# Reshaping a minibinder for a Polaromonas YbjN domain protein

A histidine sits on one of the strands of the target, a YbjN domain-containing protein from Polaromonas sp., and in the starting design it shares a hydrogen bond with a tyrosine of a 90-residue helical minibinder. Every structure and every shift in binding described here is a computed prediction, unchecked by experiment.

Target sequence: MRTPSLFELITGYMDEAGRHYESDADCGLVVAQIGGEHGNWHTYVQITEDDEVRRVVIHAQLPARIPAGTRLKVAELLTRINYELIVGNFELGLEDGDVLFKTALDLADGHLTKAMFERMYLLNCQVMNQHYGRIWSVAFGEAVAPGMDVATHRLDGTFLQ

Starting binder: SKYKKLSKEEEKEVLEKAKDALIRKDFDETERYIEILENAVIASIEDGEDDVEIAELRVIILLYLLILARRNAEGRERKRNYIDILISKS

Folding the sequences together gives this model.
């Protein structure tokens, strides 16, 4: 009986939950589009499994880069949010304005159960959804509401669906 | 359309160039190849092609990997420069 890889375990758990996603086994990556109350984003499940490392990292990515002029205000907001979180943290790239919410697990020699994966995945989605609107408002102001005309702007050169 | 479409062969070639530039940590060149791939996806969508999902995924993955690679390279550069300063003062 063959032991499933982390990639096979995770894609299996995604399938059992009826989720729509794309995957790339060579990159060890699962990508899903998440529909939130205030806008959509991509979530990446980055899976690393070699002789030295067994690790899962989940990133929810804000679909636009923070303008340079509001990055410090967003940094303050994210710092306050992070201080109240028990699991996970927001990340802001001060040089590029990229915002990610991270949950991660280093398994070492452990087994990734469905419950473990589901908790880290759903918490990630829930926290990004909870704070998405406020982050967007501080970064872009009231002139650009989440889910309105955002799909026609390519703030960082990526696709906005 | 101002967006240039690519053949499957051209797409594969540009993808390999983007991967090679990323491995060499030439992030400006990586971005330029990713932009070519992005434009090709947009051109295919504008032409009404049904089969763009894999190409979109590759662009999304490359952009994500570029972000991570830039962060790692910046951290290493700052640590090395600080160590060099300390050594030069001794």
């Amino acid at each position: 009986m063959r032991t499933p890889s982390l990639f096979e375990l995770i894609t299996g758990y995604m399938d059992e939950a009826g989720r729509h996603y794309e995957s790339d086994a060579d990159c060890g990556l699962v990508v899903a589009q998440i529909g939130g109350e205030h806008g959509n984003w991509h979530t990446y499940v980055q899976i690393t499994e070699d002789d030295e490392v067994r690790r899962v990292v989940i990133h929810a990515q804000l679909p636009a880069r923070i303008p340079a002029g509001t990055r410090l205000k967003v940094a303050e907001l994210l710092t306050r949010i992070n201080y109240e979180l028990i699991v996970g943290n927001f990340e802001l790239g001060l040089e590029d304005g990229d915002v990610l919410f991270k949950t991660a697990l280093d398994l070492a020699d452990g087994h990734l159960t469905k419950a473990m994966f589901e908790r880290m995945y759903l918490l990630n989605c829930q926290v990004m959804n909870q704070h998405y609107g406020r982050i967007w408002s501080v970064a872009f102001g009231e002139a650009v509401a989440p889910g309105m005309d955002v799909a026609t702007h390519r703030l960082d050169g990526t696709f906005l669906q | 359309s101002k967006y240039k479409k690519l053949s499957k062969e051209e797409e594969k070639e540009v993808l390999e160039k983007a991967k090679d530039a990323l491995i060499r940590k030439d992030f400006d060149e990586t971005e330029r190849y990713i932009e070519i791939l992005e434009n090709a996806v947009i051109a295919s969508i504008e032409d009404g092609e049904d089969d763009v999902e894999i190409a979109e995924l590759r662009v999304i993955i490359l952009l994500y990997l570029l972000i991570l690679a830039r962060r790692n390279a910046e951290g290493r550069e700052r640590k090395r420069n600080y160590i060099d300063i300390l050594i030069s003062k001794s």

That pair is target His59 and binder Tyr64, on helix 3. Along the same helix, Leu57 rests against target Glu22, Ile61 against target Leu29 and Val31, and Ile67 against target Asp98, while Arg71 forms a salt bridge with target Glu91. Each binder mutant is made from, and compared with, the parent sequence, meaning the best design so far.

## Ile60Leu/Leu63Lys/Leu65Phe

All three mutations lie in helix 3. Ile60 only grazes target His42 and Tyr44, and neither leucine has a lasting contact.

Predicted affinity increases greatly, and this mutant becomes the parent sequence. The binder repositions, bringing Leu60 against target His42, Phe65 against target Cys27, and binder Glu31 into a salt bridge with target Arg65. Lys63 has no steady partner. The larger ring at 65 plausibly reaches surface that leucine misses, but no mutation can be credited alone.

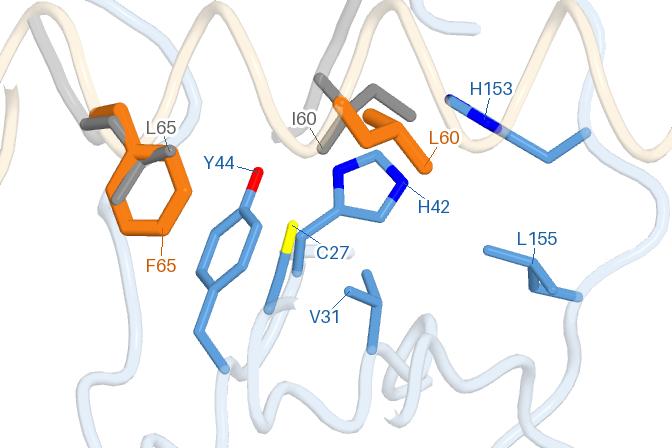
Ile60Leu and Leu65Phe, with old side chains in gray, new ones in orange, and target residues including Cys27, His42 and Tyr44 in blue. Dashes in these pictures mark polar contacts in a single prediction; only those that persist from model to model count as bonds in the text.

## Glu49Asp/Leu60Ile

Glu49 sits in a binder loop without a regular target partner, while Leu60 leans on target His42.

The mutant is predicted to bind worse and is set aside. Ile60 meets target Tyr44 instead, and Asp49 stays unengaged. Branching closer to the backbone may fit this pose less well, though the loop change could also matter.

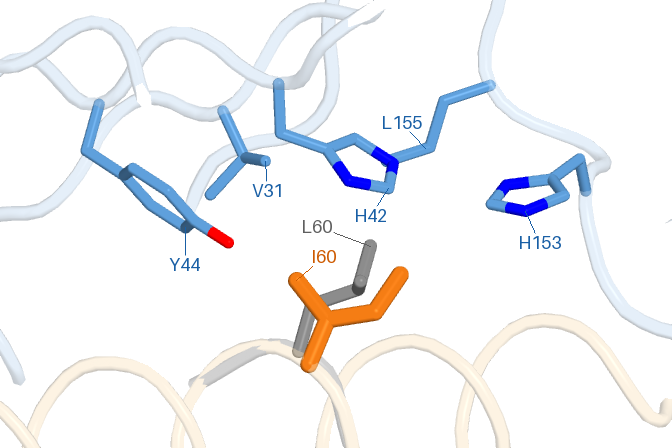
Leu60Ile near target Val31, His42 and Tyr44.

## Leu60Val/Glu74Tyr

Leu60, against target His42, loses a carbon. Glu74, which touches target Glu95 from helix 4, becomes aromatic.

Predicted binding is reduced, so the parent sequence stays. Val60 contacts target Val31 and Tyr44, and Tyr74 remains against target Glu95. The binder shifts and its Leu57 loses target Val31, suggesting that accommodating these changes costs packing elsewhere.

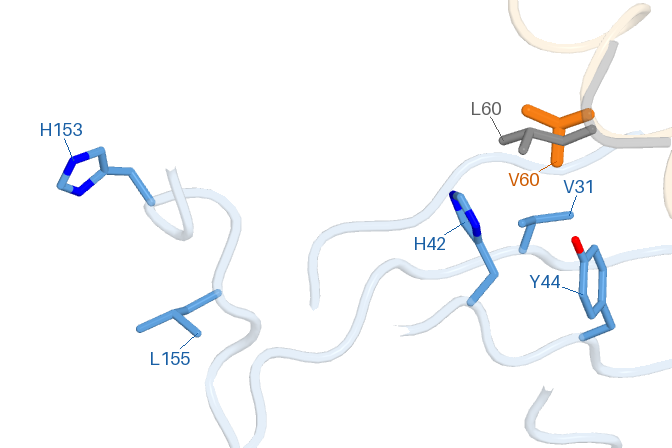
Leu60Val with target Val31, His42 and Tyr44.

## Tyr64Thr/Arg71Asn

On helix 3, Tyr64 lies against target Leu29, Tyr44 and His59 and hydrogen-bonds to target Gln46 and His59. Arg71 pairs with target Glu91.

The result is a large predicted loss, and neither mutation is kept. The binder cannot be placed reliably, so its new contacts are unknown. Threonine presumably cannot cover the ring's footprint, and asparagine lacks arginine's reach and charge.

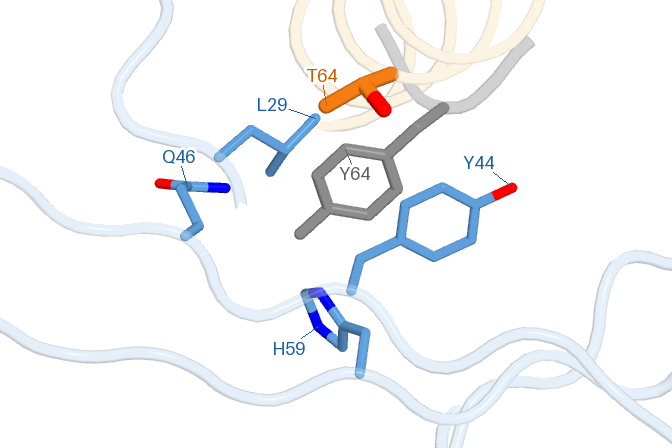
Tyr64Thr laid onto the parent's pose, with target Leu29, Tyr44, Gln46 and His59.

## Asp50Tyr/Glu74Gln

Loop residue Asp50 has no consistent contact, while Glu74 lies against another acid, target Glu95.

Predicted binding is essentially unchanged, and the parent sequence is retained. Tyr50 finds no partner, and Gln74 still touches target Glu95. Removing a like charge might seem helpful, but this repulsion may be too weak to matter.

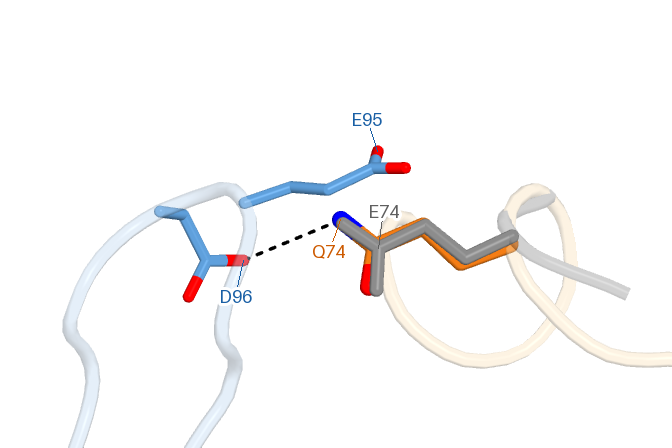
Glu74Gln beside target Glu95 and Asp96.

## Leu57Lys/Tyr64Phe/Phe65Trp

Along helix 3, Leu57 touches target Glu22 and Val31, and Phe65 touches target Cys27. Tyr64 combines ring packing with its hydrogen bonds to target Gln46 and His59.

This mutant is predicted to bind far more weakly and is dropped. No dependable bound arrangement emerges. Phenylalanine lacks the hydrogen-bonding hydroxyl, lysine brings charge toward a valine, and tryptophan may be too bulky. Any of these could contribute.

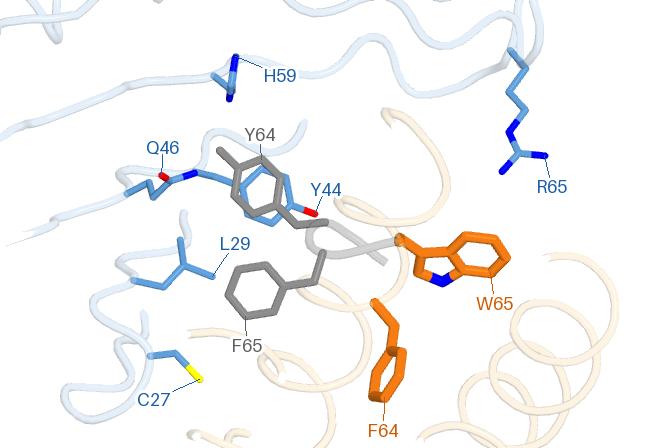
Tyr64Phe and Phe65Trp laid onto the parent's pose, near target Cys27, Leu29, Gln46 and His59.

## Glu56Lys/Leu60Ile

Glu56 brushes target His153. One turn along helix 3, Leu60 rests on target His42.

A large predicted gain makes this the parent sequence. In a shifted pose, Lys56 lies against target Leu155, and Ile60 touches both the target's strands (Val31, Tyr44) and its loop (Leu155, Asp156). Binder Glu38 gains a salt bridge to target Arg154 and a hydrogen bond to the backbone of target Leu155.

Leu60Ile accompanies a predicted loss when paired with Glu49Asp, so its value probably depends on context. The charge reversal at 56 may let the target loop settle where isoleucine can reach it.

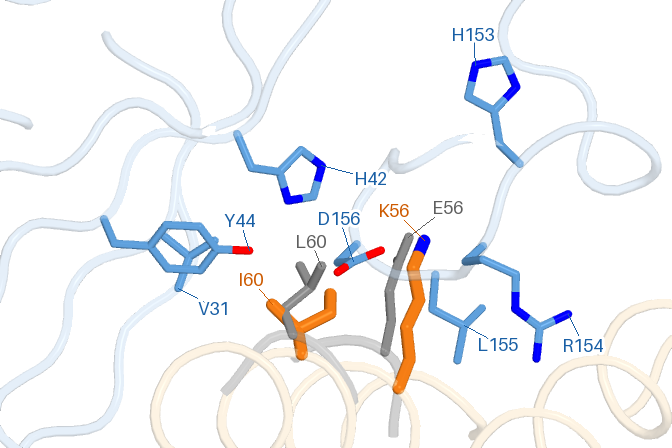
Glu56Lys and Leu60Ile with target Val31, Tyr44, Arg154, Leu155 and Asp156.

## Ile42Pro/Ile67Val/Lys89Ile

Ile42 in helix 2 contacts target Leu155, Ile67 in helix 3 contacts target Asp98, and Lys89 in helix 4 forms a salt bridge with target Asp26.

Predicted affinity decreases sharply, and the mutant is discarded. Val67 still reaches target Asp98, while Ile89 trades the salt bridge for contact with target Cys27. The pose moves, Pro42 disengages, and binder Glu38 loses its bonds to the target loop. Proline, lacking a backbone amide hydrogen, may distort helix 2.

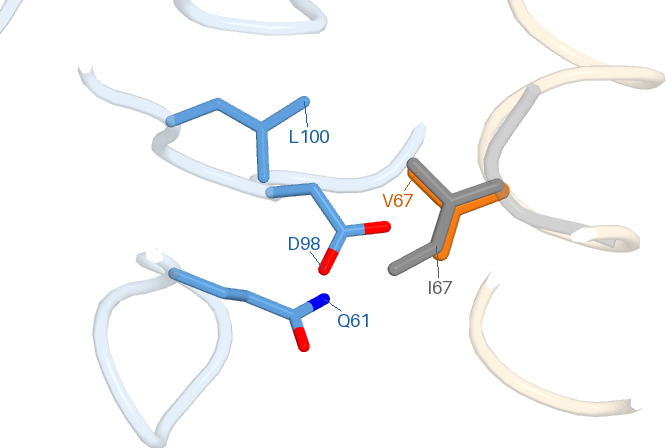
Ile67Val near target Gln61, Asp98 and Leu100.

## Arg70Ser/Arg80Glu/Lys89Asn

Arg70 on helix 3 touches target Asp96 but sits near the like charge of target Arg65. On helix 4, Arg80 has no steady partner and Lys89 pairs with target Asp26.

Predicted binding is greatly reduced, leaving the parent sequence in place. Ser70 hardly reaches target Asp96, Glu80 and Asn89 make no lasting contact, and binder Glu38 lets go of target Leu155. Lost packing and charge pairing probably outweigh any relief from repulsion.

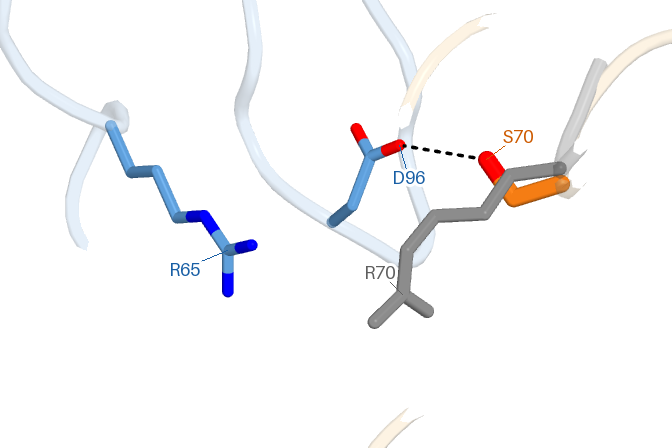
Arg70Ser with target Arg65 and Asp96.

## Glu31Asp/Leu86Met

Glu31 in helix 2 forms a salt bridge with target Arg65. Leu86 in helix 4 has no persistent target contact.

The mutant is predicted to bind much worse and is not carried forward. Asp31 keeps the bridge and Met86 remains unengaged. Binder Lys63 stops packing against target Asp156, but binder Arg70 gains a bridge to target Asp96. These contacts do not explain so large a loss.

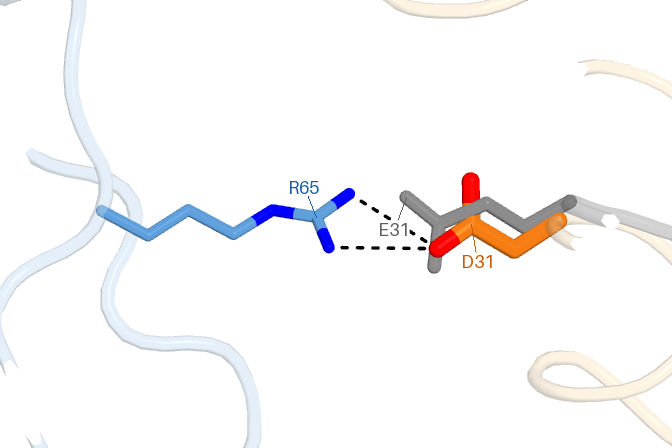
Glu31Asp beside target Arg65.

## Ile60Trp/Lys89Asn

Ile60 sits among target Val31, Tyr44, Leu155 and Asp156, and Lys89 pairs with target Asp26.

Predicted affinity decreases steeply, so the parent sequence stands. Trp60 gives up target Tyr44 and adds target His42 and Gly157, while binder Glu38 loses its backbone hydrogen bond to target Leu155. Asn89 hydrogen-bonds to the backbone of target Asp26 but cannot pair with its charge. The bulky indole may displace the target loop, and the missing salt bridge may add to the cost.

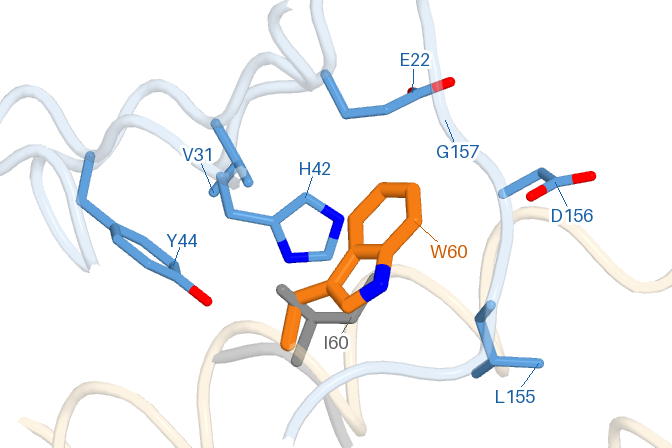
Ile60Trp among target Val31, His42, Tyr44, Leu155, Asp156 and Gly157.

## Tyr3Trp/Lys79Gln

Tyr3, in a loop near the binder's N-terminus, skims target Arg154. Lys79 in helix 4 has no regular contact.

This mutant is predicted to bind more tightly and becomes the parent sequence. Trp3 still only skims target Arg154, and Gln79 has no partner. Elsewhere, binder Phe65 gains target Leu29 and binder Arg78 hydrogen-bonds to the backbone of target Cys27, while binder Arg71 loses target Asp96, Asp98 and Leu100. The benefit may be indirect, as the mutated residues' own contacts do not account for it.

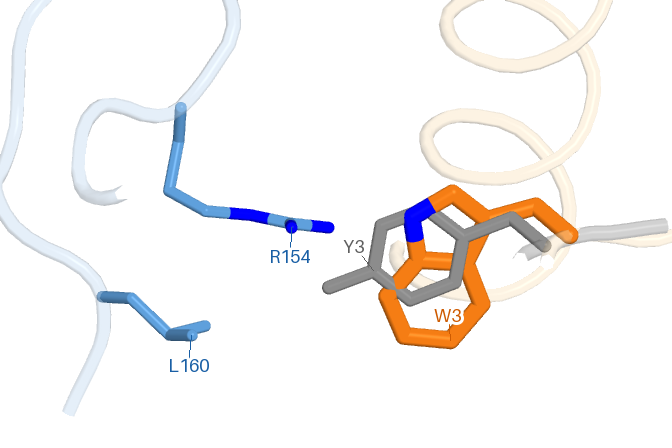
Tyr3Trp near target Arg154 and Leu160.

## Lys56Tyr/Leu68Ser/Lys89His

In helix 3, Lys56 rests on target Leu155 and Leu68 lightly touches target Gln46 and His59. Lys89 bridges to target Asp26.

The outcome is a predicted loss, and the mutations are dropped. Tyr56 and His89 have no stable contacts, and Ser68 grazes target Gln46. Binder Glu38 loses its salt bridge and packing with the target loop, consistent with Lys56 helping to seat that loop.

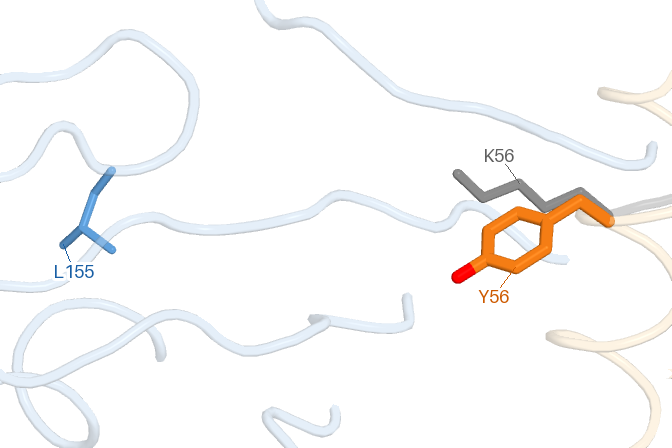
Lys56Tyr beside target Leu155.

## Trp3Ile/Tyr82Phe

Trp3 has a glancing contact with target Arg154, and Tyr82 in helix 4 lies against target Cys27.

Predicted binding is reduced, and the parent sequence is kept. Ile3 makes no steady contact, while Phe82 still meets target Cys27. The ring at 3 or the hydroxyl at 82 may matter, but the contacts offer little explanation.

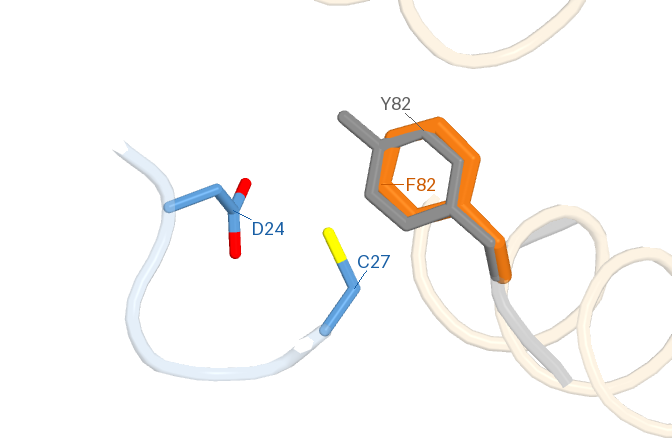
Tyr82Phe with target Asp24 and Cys27.

## Lys63Gly/Phe65Asp

In helix 3, Lys63 now forms a salt bridge with target Asp156, close to target Arg154. Phe65 covers target Cys27 and Leu29.

The mutant is predicted to bind far more weakly and is rejected. Its position on the target is too uncertain to assign contacts. Glycine removes the bridge and may loosen the helix, while aspartate probably suits the nonpolar patch poorly.

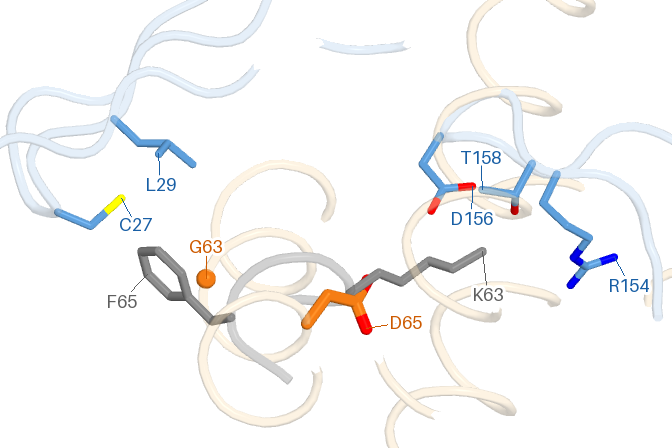
Lys63Gly and Phe65Asp laid onto the parent's pose, with target Cys27, Leu29, Arg154 and Asp156.

## The final design: Tyr3Trp/Glu56Lys/Leu63Lys/Leu65Phe/Lys79Gln

The best design overall is: SKWKKLSKEEEKEVLEKAKDALIRKDFDETERYIEILENAVIASIEDGEDDVEIAKLRVIILKYFLILARRNAEGRERQRNYIDILISKS

It is predicted to bind far better than the start, with a confidently modelled interface. Position 60 has returned to isoleucine.

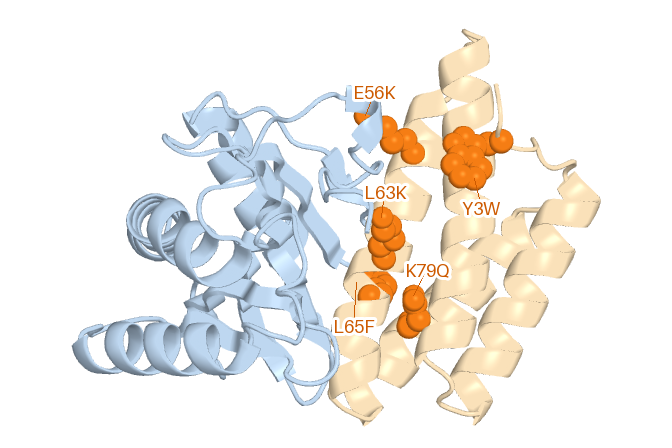
The final complex, with the target in pale blue, the binder in pale orange, and side chains that differ from the start as orange spheres.

## What this target wants from a binder

The predictions favor a helix laid across the target's strands, with a tyrosine at binder position 64 to pack against target Leu29 and Tyr44 and hydrogen-bond to target Gln46 and His59. Around it they favor aliphatic side chains at 57, 61 and 67, and phenylalanine at 65 over target Cys27 and Leu29.

They also favor engaging the target's Arg154 to Asp156 loop through binder Glu38, Ile42, Lys56 and Lys63. Position 60 suits a medium-sized hydrophobic residue, with isoleucine fitting when Lys56 is present. Further salt bridges join binder Glu31, Arg71, Glu74 and Lys89 to target Arg65, Glu91, Arg55 and Asp26, respectively.

Because every mutant combines changes, the warnings about single positions are inferences. The predictions argue against replacing binder Tyr64 or Lys89, putting valine or tryptophan at 60, placing charge at 57 or 65, and introducing proline or glycine into the helices that meet the target.